Side-chain substitutions in a minibinder directed at a restriction alleviation protein

The target was a restriction alleviation protein, or possibly one domain of it, with the sequence: MNEDVAEQRLSEWGAYDARRGRSPSQDHPAYREAYERAAHQAFANLDPCPFCRKPLHIIGTESQDLTVIQCMTKTCPGDVRIALTDPDKHKRWVLLAHGWNNQDTVA

The starting binder had the sequence: GYSLRITTDPDNPNWIRVEVLDEDGNPIVIIEYRRNKSIKPKNLRSFEIPLDGLDGLDEVLLLAFRIAAWHMRVYAR

Predicted starting complex, target first:
Amino acid sequence: MNEDVAEQRLSEWGAYDARRGRSPSQDHPAYREAYERAAHQAFANLDPCPFCRKPLHIIGTESQDLTVIQCMTKTCPGDVRIALTDPDKHKRWVLLAHGWNNQDTVA
Amino acid sequence: GYSLRITTDPDNPNWIRVEVLDEDGNPIVIIEYRRNKSIKPKNLRSFEIPLDGLDGLDEVLLLAFRIAAWHMRVYAR
């Protein structure tokens, strides 16, 4: 298997893991870059607040290992806030976006 | 392994907090939201549930979101 084919397979796996809401399983740059690109896409498409239907706000710093998504609409009756602590920013984005956007699939 | 903790705020009895705790008891995920109806005082409590068999944060987080989301959907109207 030549390097181009192996890198394409790793890139496909990275995007696949991110789209399925999985933690990163590889450190290879091709995997990582695809995972991060998919994480950006997922986090740009958060479902709106279920209480007021307005967009959520994203709060977080790279130095705090923390990402927060929060409804900041002052008239919102629900006041939803979700915080995730993990050293990997793109993992936080994937897990938050997947969990938030798939909350309707209750087992 | 991880555990799940669901609590109410004593100062805001309609306020719900769902937390994922690591093995040391530190909250690494915190989901908070408001119910439409206050929880009765005798039902104000916290629950800590071990999540044996769930070793991945992705699995535990999805469970925590589903519990919170089901509760939010019941009370979002």

All structures and outcomes below were computed, and none was confirmed by experiment.

1. The starting binder, serving as the baseline, received Ile28Phe, Glu32Tyr and Asp58Trp. Its strand residues Ile28 and Glu32 had formed backbone hydrogen bonds with target Thr85 and Arg81, while Glu32 and helical Asp58 had formed salt bridges with target Arg81 and Arg22, respectively. Together the substitutions seemed to hurt predicted binding severely. The variant could not be placed reliably on the target; removing the acidic partners of these arginines was one plausible cause.

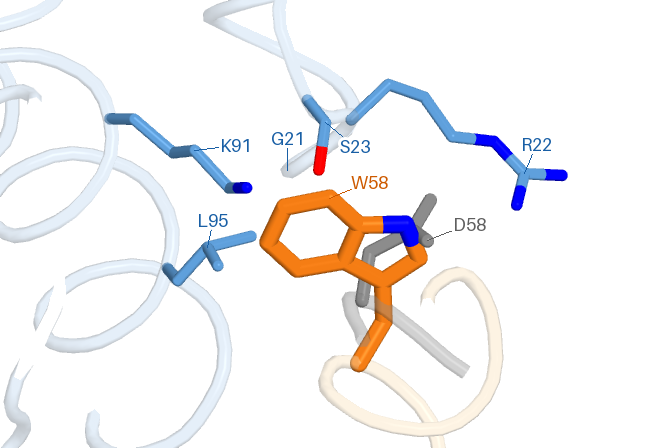
Asp58Trp is overlaid on the earlier pose near target Arg22 and Ser23, with the old side chain gray, the new one orange and target residues blue. Dashes in these pictures mark polar contacts in a single prediction; the description keeps to bonds found in a majority of the models.

2. Tyr33Asp, Leu61Glu and Tyr75Leu replaced binder residues that had, respectively, rested on target Val80, rested on Leu95 and grazed Phe51. The combination was predicted to disfavor complex formation strongly. No dependable binding arrangement emerged, possibly because carboxylates are costly to bury against nonpolar side chains.

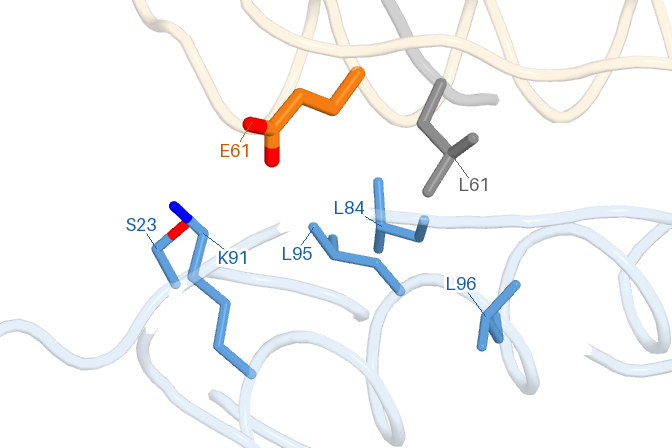
Leu61Glu is shown with target Leu84, Leu95 and Leu96.

3. Val29Leu lengthened a residue in the binder's third strand that had only brushed target Ala83 and Leu84. Compared with the baseline, it was predicted to enhance affinity greatly, and it was carried forward. Leu29 packed against target Leu84, suggesting that its longer reach improved the hydrophobic fit. Elsewhere, binder Asp58 gained packing and hydrogen bonds with target Ser23, while binder Leu57 lost its packing against target Leu95.

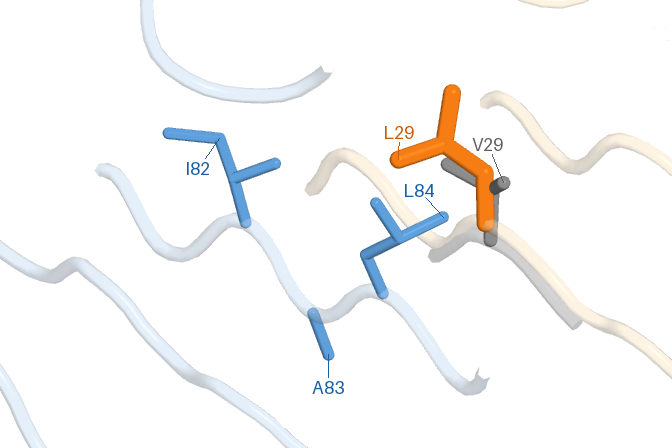
Val29Leu is shown beside target Ile82, Ala83 and Leu84.

4. Tyr75Glu introduced a charge where the binder's helix had lightly touched target Phe51. Relative to the new baseline, predicted binding persisted essentially unchanged, and the substitution was set aside. Glutamate made similarly faint contact, so the tyrosine ring had probably contributed little.

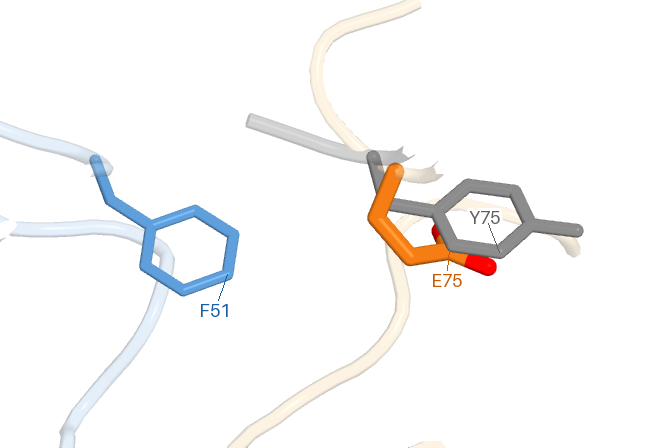
Tyr75Glu is shown near target Phe51.

5. Ile28Leu altered the binder residue whose backbone had paired with target Thr85. With this substitution, the complex was expected to be about as stable as before, and the baseline stood. The hydrogen bond survived, as suited an interaction made by the main chain.

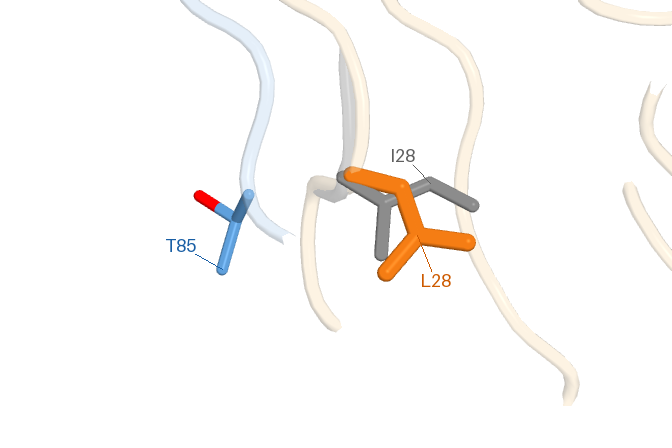
Ile28Leu is shown beside target Thr85.

6. Trp15Ile removed a large ring from the binder's second strand, where it had lain against target Asp79. The substitution seemed to do little to predicted binding and was not kept. Ile15 had no consistent target contact, which implied that the original packing was dispensable.

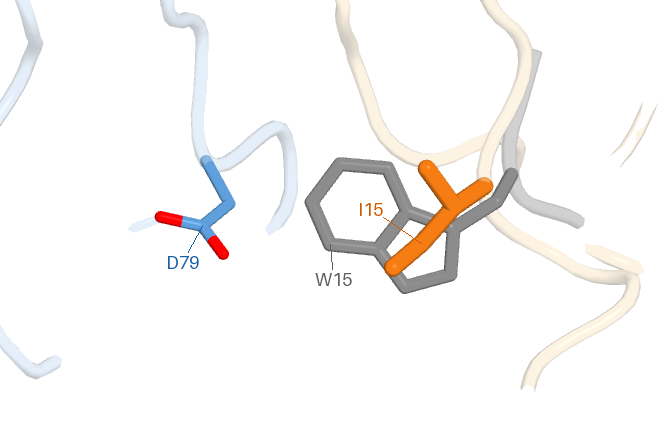
Trp15Ile is shown with target Asp79.

7. Ile30Thr placed a polar side chain on the binder residue that had shared a backbone hydrogen bond with target Ala83. By prediction, it likely left complex formation unaffected, and the baseline was retained. The bond remained, perhaps because threonine, being β-branched like isoleucine, suits a strand.

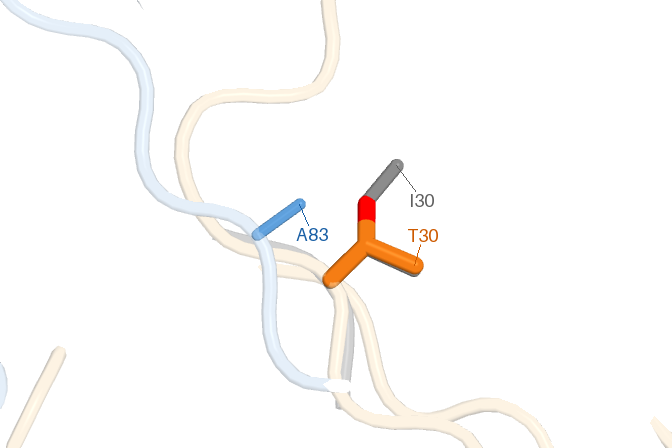
Ile30Thr is shown beside target Ala83.

8. Phe65Leu shrank a binder helix residue that had nestled among target Ile82, Leu96, Gly99 and Trp100. It was predicted roughly to preserve affinity and was not adopted. Leu65 packed only against Leu96 and Gly99. Among other shifts, binder Asp58 lost its salt bridge to target Arg22, while binder Leu62 gained packing against target Leu95 and His98, which may have compensated.

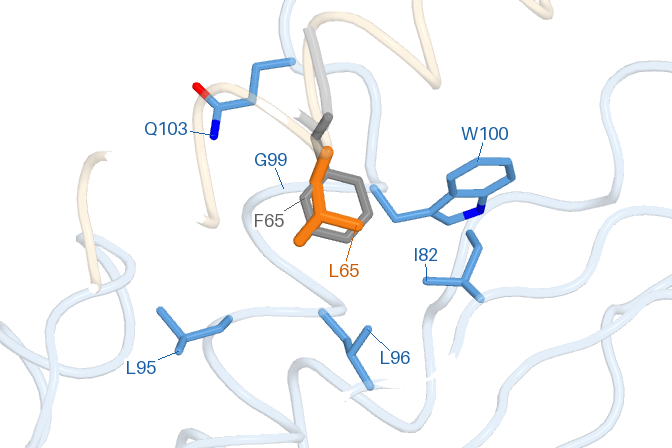
Phe65Leu is shown among target Ile82, Leu96, Gly99 and Trp100.

9. Leu63Ala, Ala69Ser and Tyr75Val all lay in the binder's helix. Leu63 had lacked a steady target partner, Ala69 had packed against target Gln103, and Tyr75 had grazed target Phe51. Modelled binding stayed near the baseline, which remained in place. Ser69 added a hydrogen bond to Gln103, and Val75 made no lasting contact. The new bond may merely have repaid the cost of displacing water.

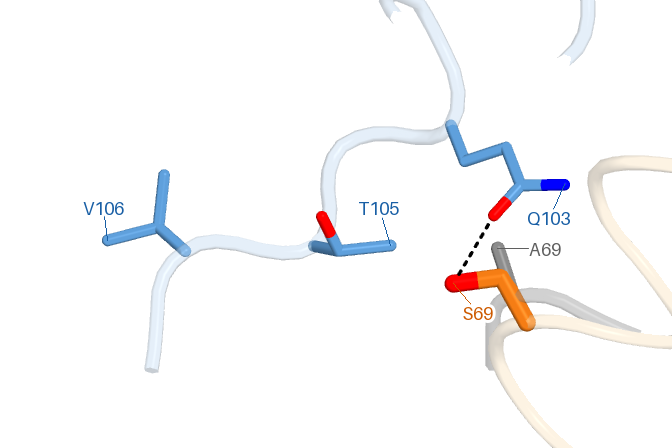
Ala69Ser is shown near target Gln103, Thr105 and Val106.

10. Arg73Lys replaced a binder helix residue that had formed a salt bridge with target Asp104 and a hydrogen bond to the backbone of target Gln103. The complex was predicted to be about equally stable, and arginine was retained. Lys73 only skimmed Asp104, suggesting that those polar interactions had added little.

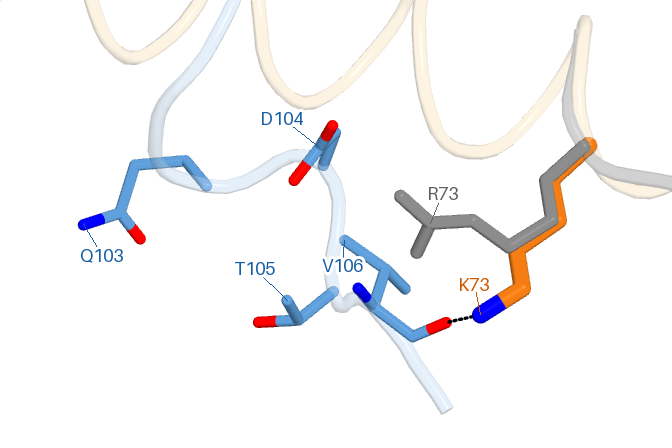
Arg73Lys is shown with target Gln103 and Asp104.

11. This design combined Ile30Thr, Arg45Val and Leu62Lys. In the binder, Ile30 had paired with the backbone of target Ala83, Arg45 in the fourth strand had made no regular target contact, and helical Leu62 had brushed target His98. The set seemed to help predicted binding and became the baseline. Thr30 kept its pairing, Val45 remained unengaged, and Lys62 lightly touched target Arg20, Gly21 and His98. Binder Tyr33 gained packing against target Trp100 and a hydrogen bond to Gln103, binder Arg34 switched backbone partners from target Gly78 to Asp79, and binder Glu32 lost its salt bridge. This resettling may have explained the gain. Ile30Thr alone had been neutral, but neither companion was tested separately.

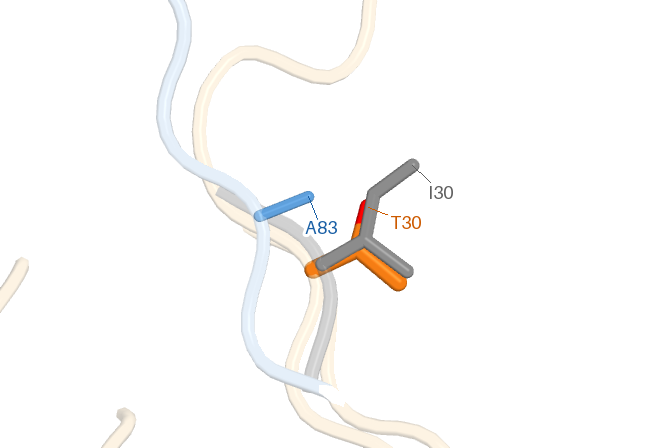
Ile30Thr is shown next to target Ala83.

12. Ile31Thr, Lys62Asp and Phe65Thr were introduced together. Binder Ile31 and Phe65 had both packed against target Ile82, with Phe65 also meeting target Gly99, Trp100 and Gln103, while Lys62 had made only its glancing contacts. The design was computed to disfavor complex formation strongly. Thr31 still met Ile82 and Asp62 grazed target His98 and Asn102, but Thr65 packed only against Gly99, and binder Asp58 released target Ser23. Reduced hydrophobic burial was a likely cause, although no single substitution could be blamed.

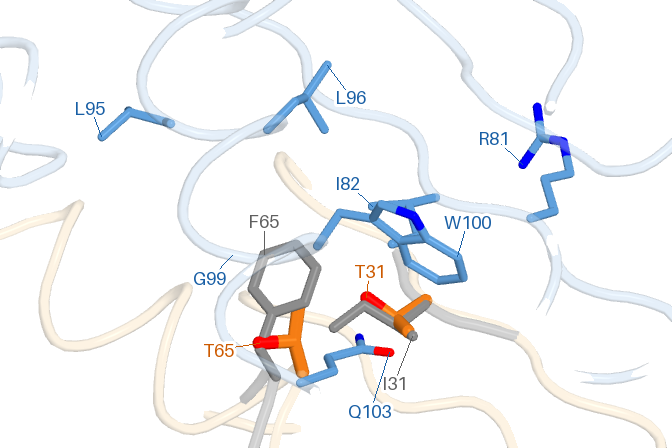
Phe65Thr and Ile31Thr are shown with target Ile82, Gly99, Trp100 and Gln103.

13. Leu29Ala, Lys37Arg and Phe65Leu altered the binder's strand, loop and helix. Leu29 had rested on target Leu84, and Phe65 on the patch around target Trp100. Lys37 had hydrogen-bonded to the target backbone at Lys74, Cys76 and Pro77 and lain against Gly78. Affinity was predicted to be largely preserved, and the baseline stood. Arg37 reproduced the lysine's contacts, Ala29 still met Leu84, and Leu65 packed against target Ile82, Gly99 and Trp100. This nonpolar packing apparently sufficed, even though binder Asp58 lost target Ser23.

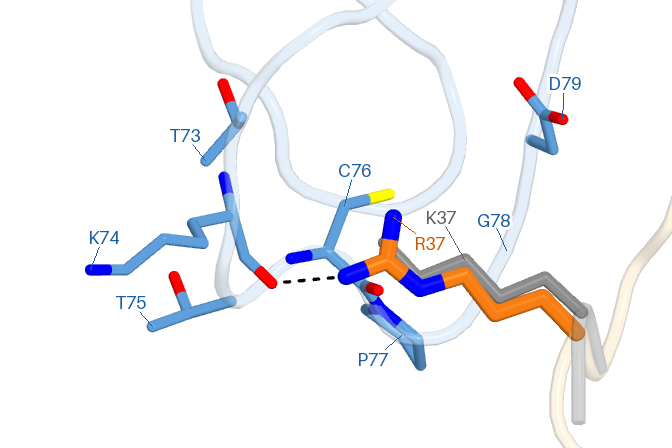
Lys37Arg is shown beside target Lys74, Cys76, Pro77 and Gly78.

14. Ile28Trp, Leu57Tyr and Arg73Tyr put aromatic rings on binder residues that had, respectively, paired with target Thr85, brushed Lys91 and brushed Asp104. Predicted binding was little changed, and none was kept. Trp28 held its pairing and reached target Leu84, Tyr57 hydrogen-bonded to target Asp86 and packed against Lys91 and Leu95, and Tyr73 met target Pro50. The contacts did not explain why this broader interface brought no gain.

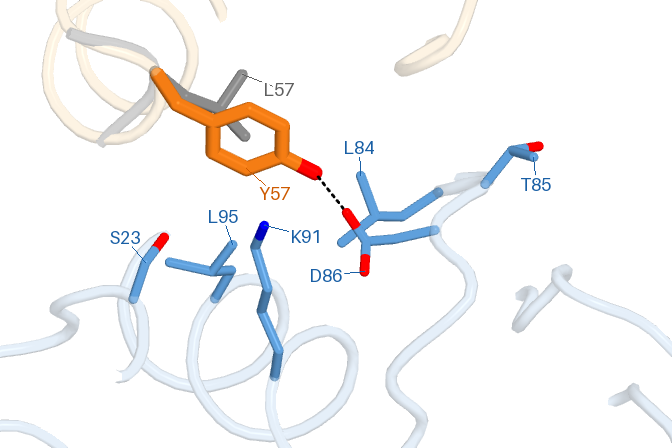
Leu57Tyr is shown with target Asp86, Lys91 and Leu95.

15. Pro27Val and Ile28Val were combined with the reversion Lys62Leu. Binder Pro27 had grazed target Thr85, Ile28 had paired with its backbone, and Lys62 had skimmed target Arg20, Gly21 and His98. The resulting complex was predicted to be less stable. The Thr85 contacts persisted and Leu62 brushed target His98 and Gly99, but the contact changes at binder residues 32 to 34 seen in design 11 were reversed. This suggested that Lys62 supported that arrangement, although the valines might also have mattered.

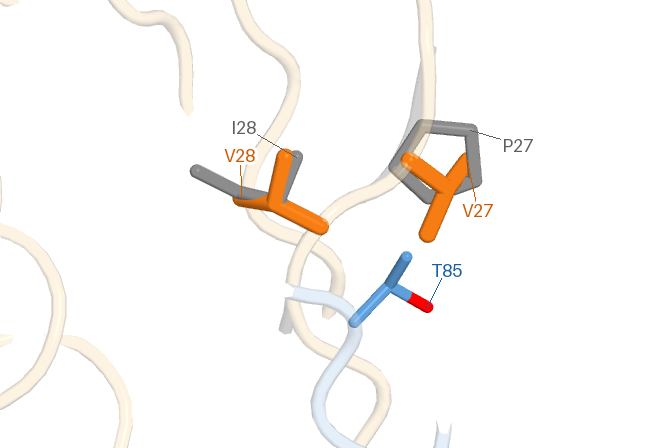
Ile28Val and Pro27Val are shown near target Thr85.

16. Leu29Tyr enlarged the binder side chain that had packed against target Leu84. This single substitution seemed to hurt predicted binding badly. Tyr29 reached both target Ile82 and Leu84, and binder Leu61 also met Leu84, but binder Asp58 lost target Ser23. The bulky ring may have shifted the helix unfavorably; losing Ser23 was not a sufficient explanation, since design 13 had tolerated that.

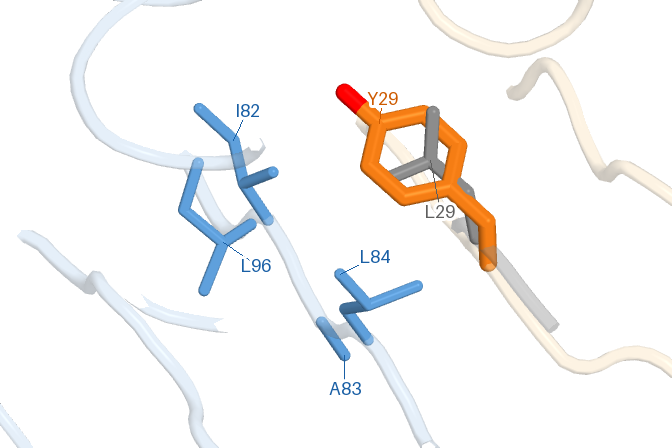
Leu29Tyr is shown among target Ile82, Leu84 and Leu96.

17. Leu29Asp, Arg66Gln and Ala69Tyr were made together. Binder Leu29 and Ala69 had rested on target Leu84 and Gln103, respectively, while Arg66 had lightly touched target Gln103, Thr105 and Ala107. The set was predicted to disfavor complex formation greatly. Asp29 still lay against Leu84, Gln66 grazed target Gln103 and Val106, and Tyr69 packed against target Gln103 and Asp104. Binder Asp58 again lost target Ser23. Placing a charge against Leu84 was probably costly, though its effect was not isolated.

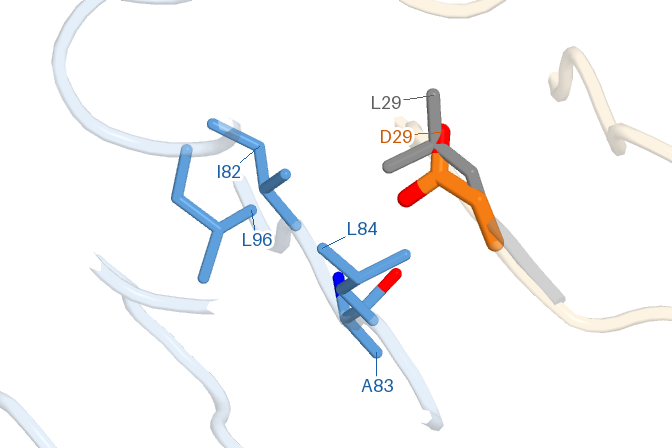
Leu29Asp is shown beside target Ile82, Ala83 and Leu84.

The best binder overall was design 11, which carried Val29Leu, Ile30Thr, Arg45Val and Leu62Lys and was predicted to bind far better than the starting binder. Its sequence was: GYSLRITTDPDNPNWIRVEVLDEDGNPILTIEYRRNKSIKPKNLVSFEIPLDGLDGLDEVLKLAFRIAAWHMRVYAR

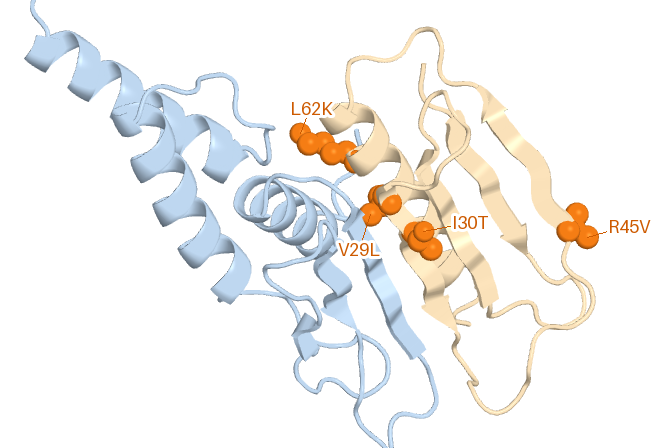
The final complex is shown with the target pale blue, the binder pale orange and the side chains that differ from the start as orange spheres.

Overall, the predictions favored a binder strand, residues 28 to 34, whose backbone paired with target Thr85, Ala83, Arg81 and Asp79. Binder positions 28 and 30 tolerated different side chains, while the alternating Leu29, Ile31 and Tyr33 covered target Leu84, Ile82 and Val80. Leucine at 29 gave the clearest gain, although alanine was tolerated in one combination.

Along the binder's helix, the favored arrangement placed Leu61 against target Leu95, phenylalanine or leucine at 65 in the patch around target Gly99 and Trp100, and Met72 against target Phe51, though Met72 was never varied. Around this core, binder Asp58 met target Arg22 and Ser23, either lysine or arginine at binder position 37 bonded to the target's loop backbone, and lysine at 62 was tentatively preferred. Binder positions 15, 73 and 75 appeared permissive. The predictions argued against tyrosine at 29 and against combinations that put acidic or small polar residues at 29, 31, 33, 61 or 65, or that replaced the acids at 32 and 58 with aromatic rings.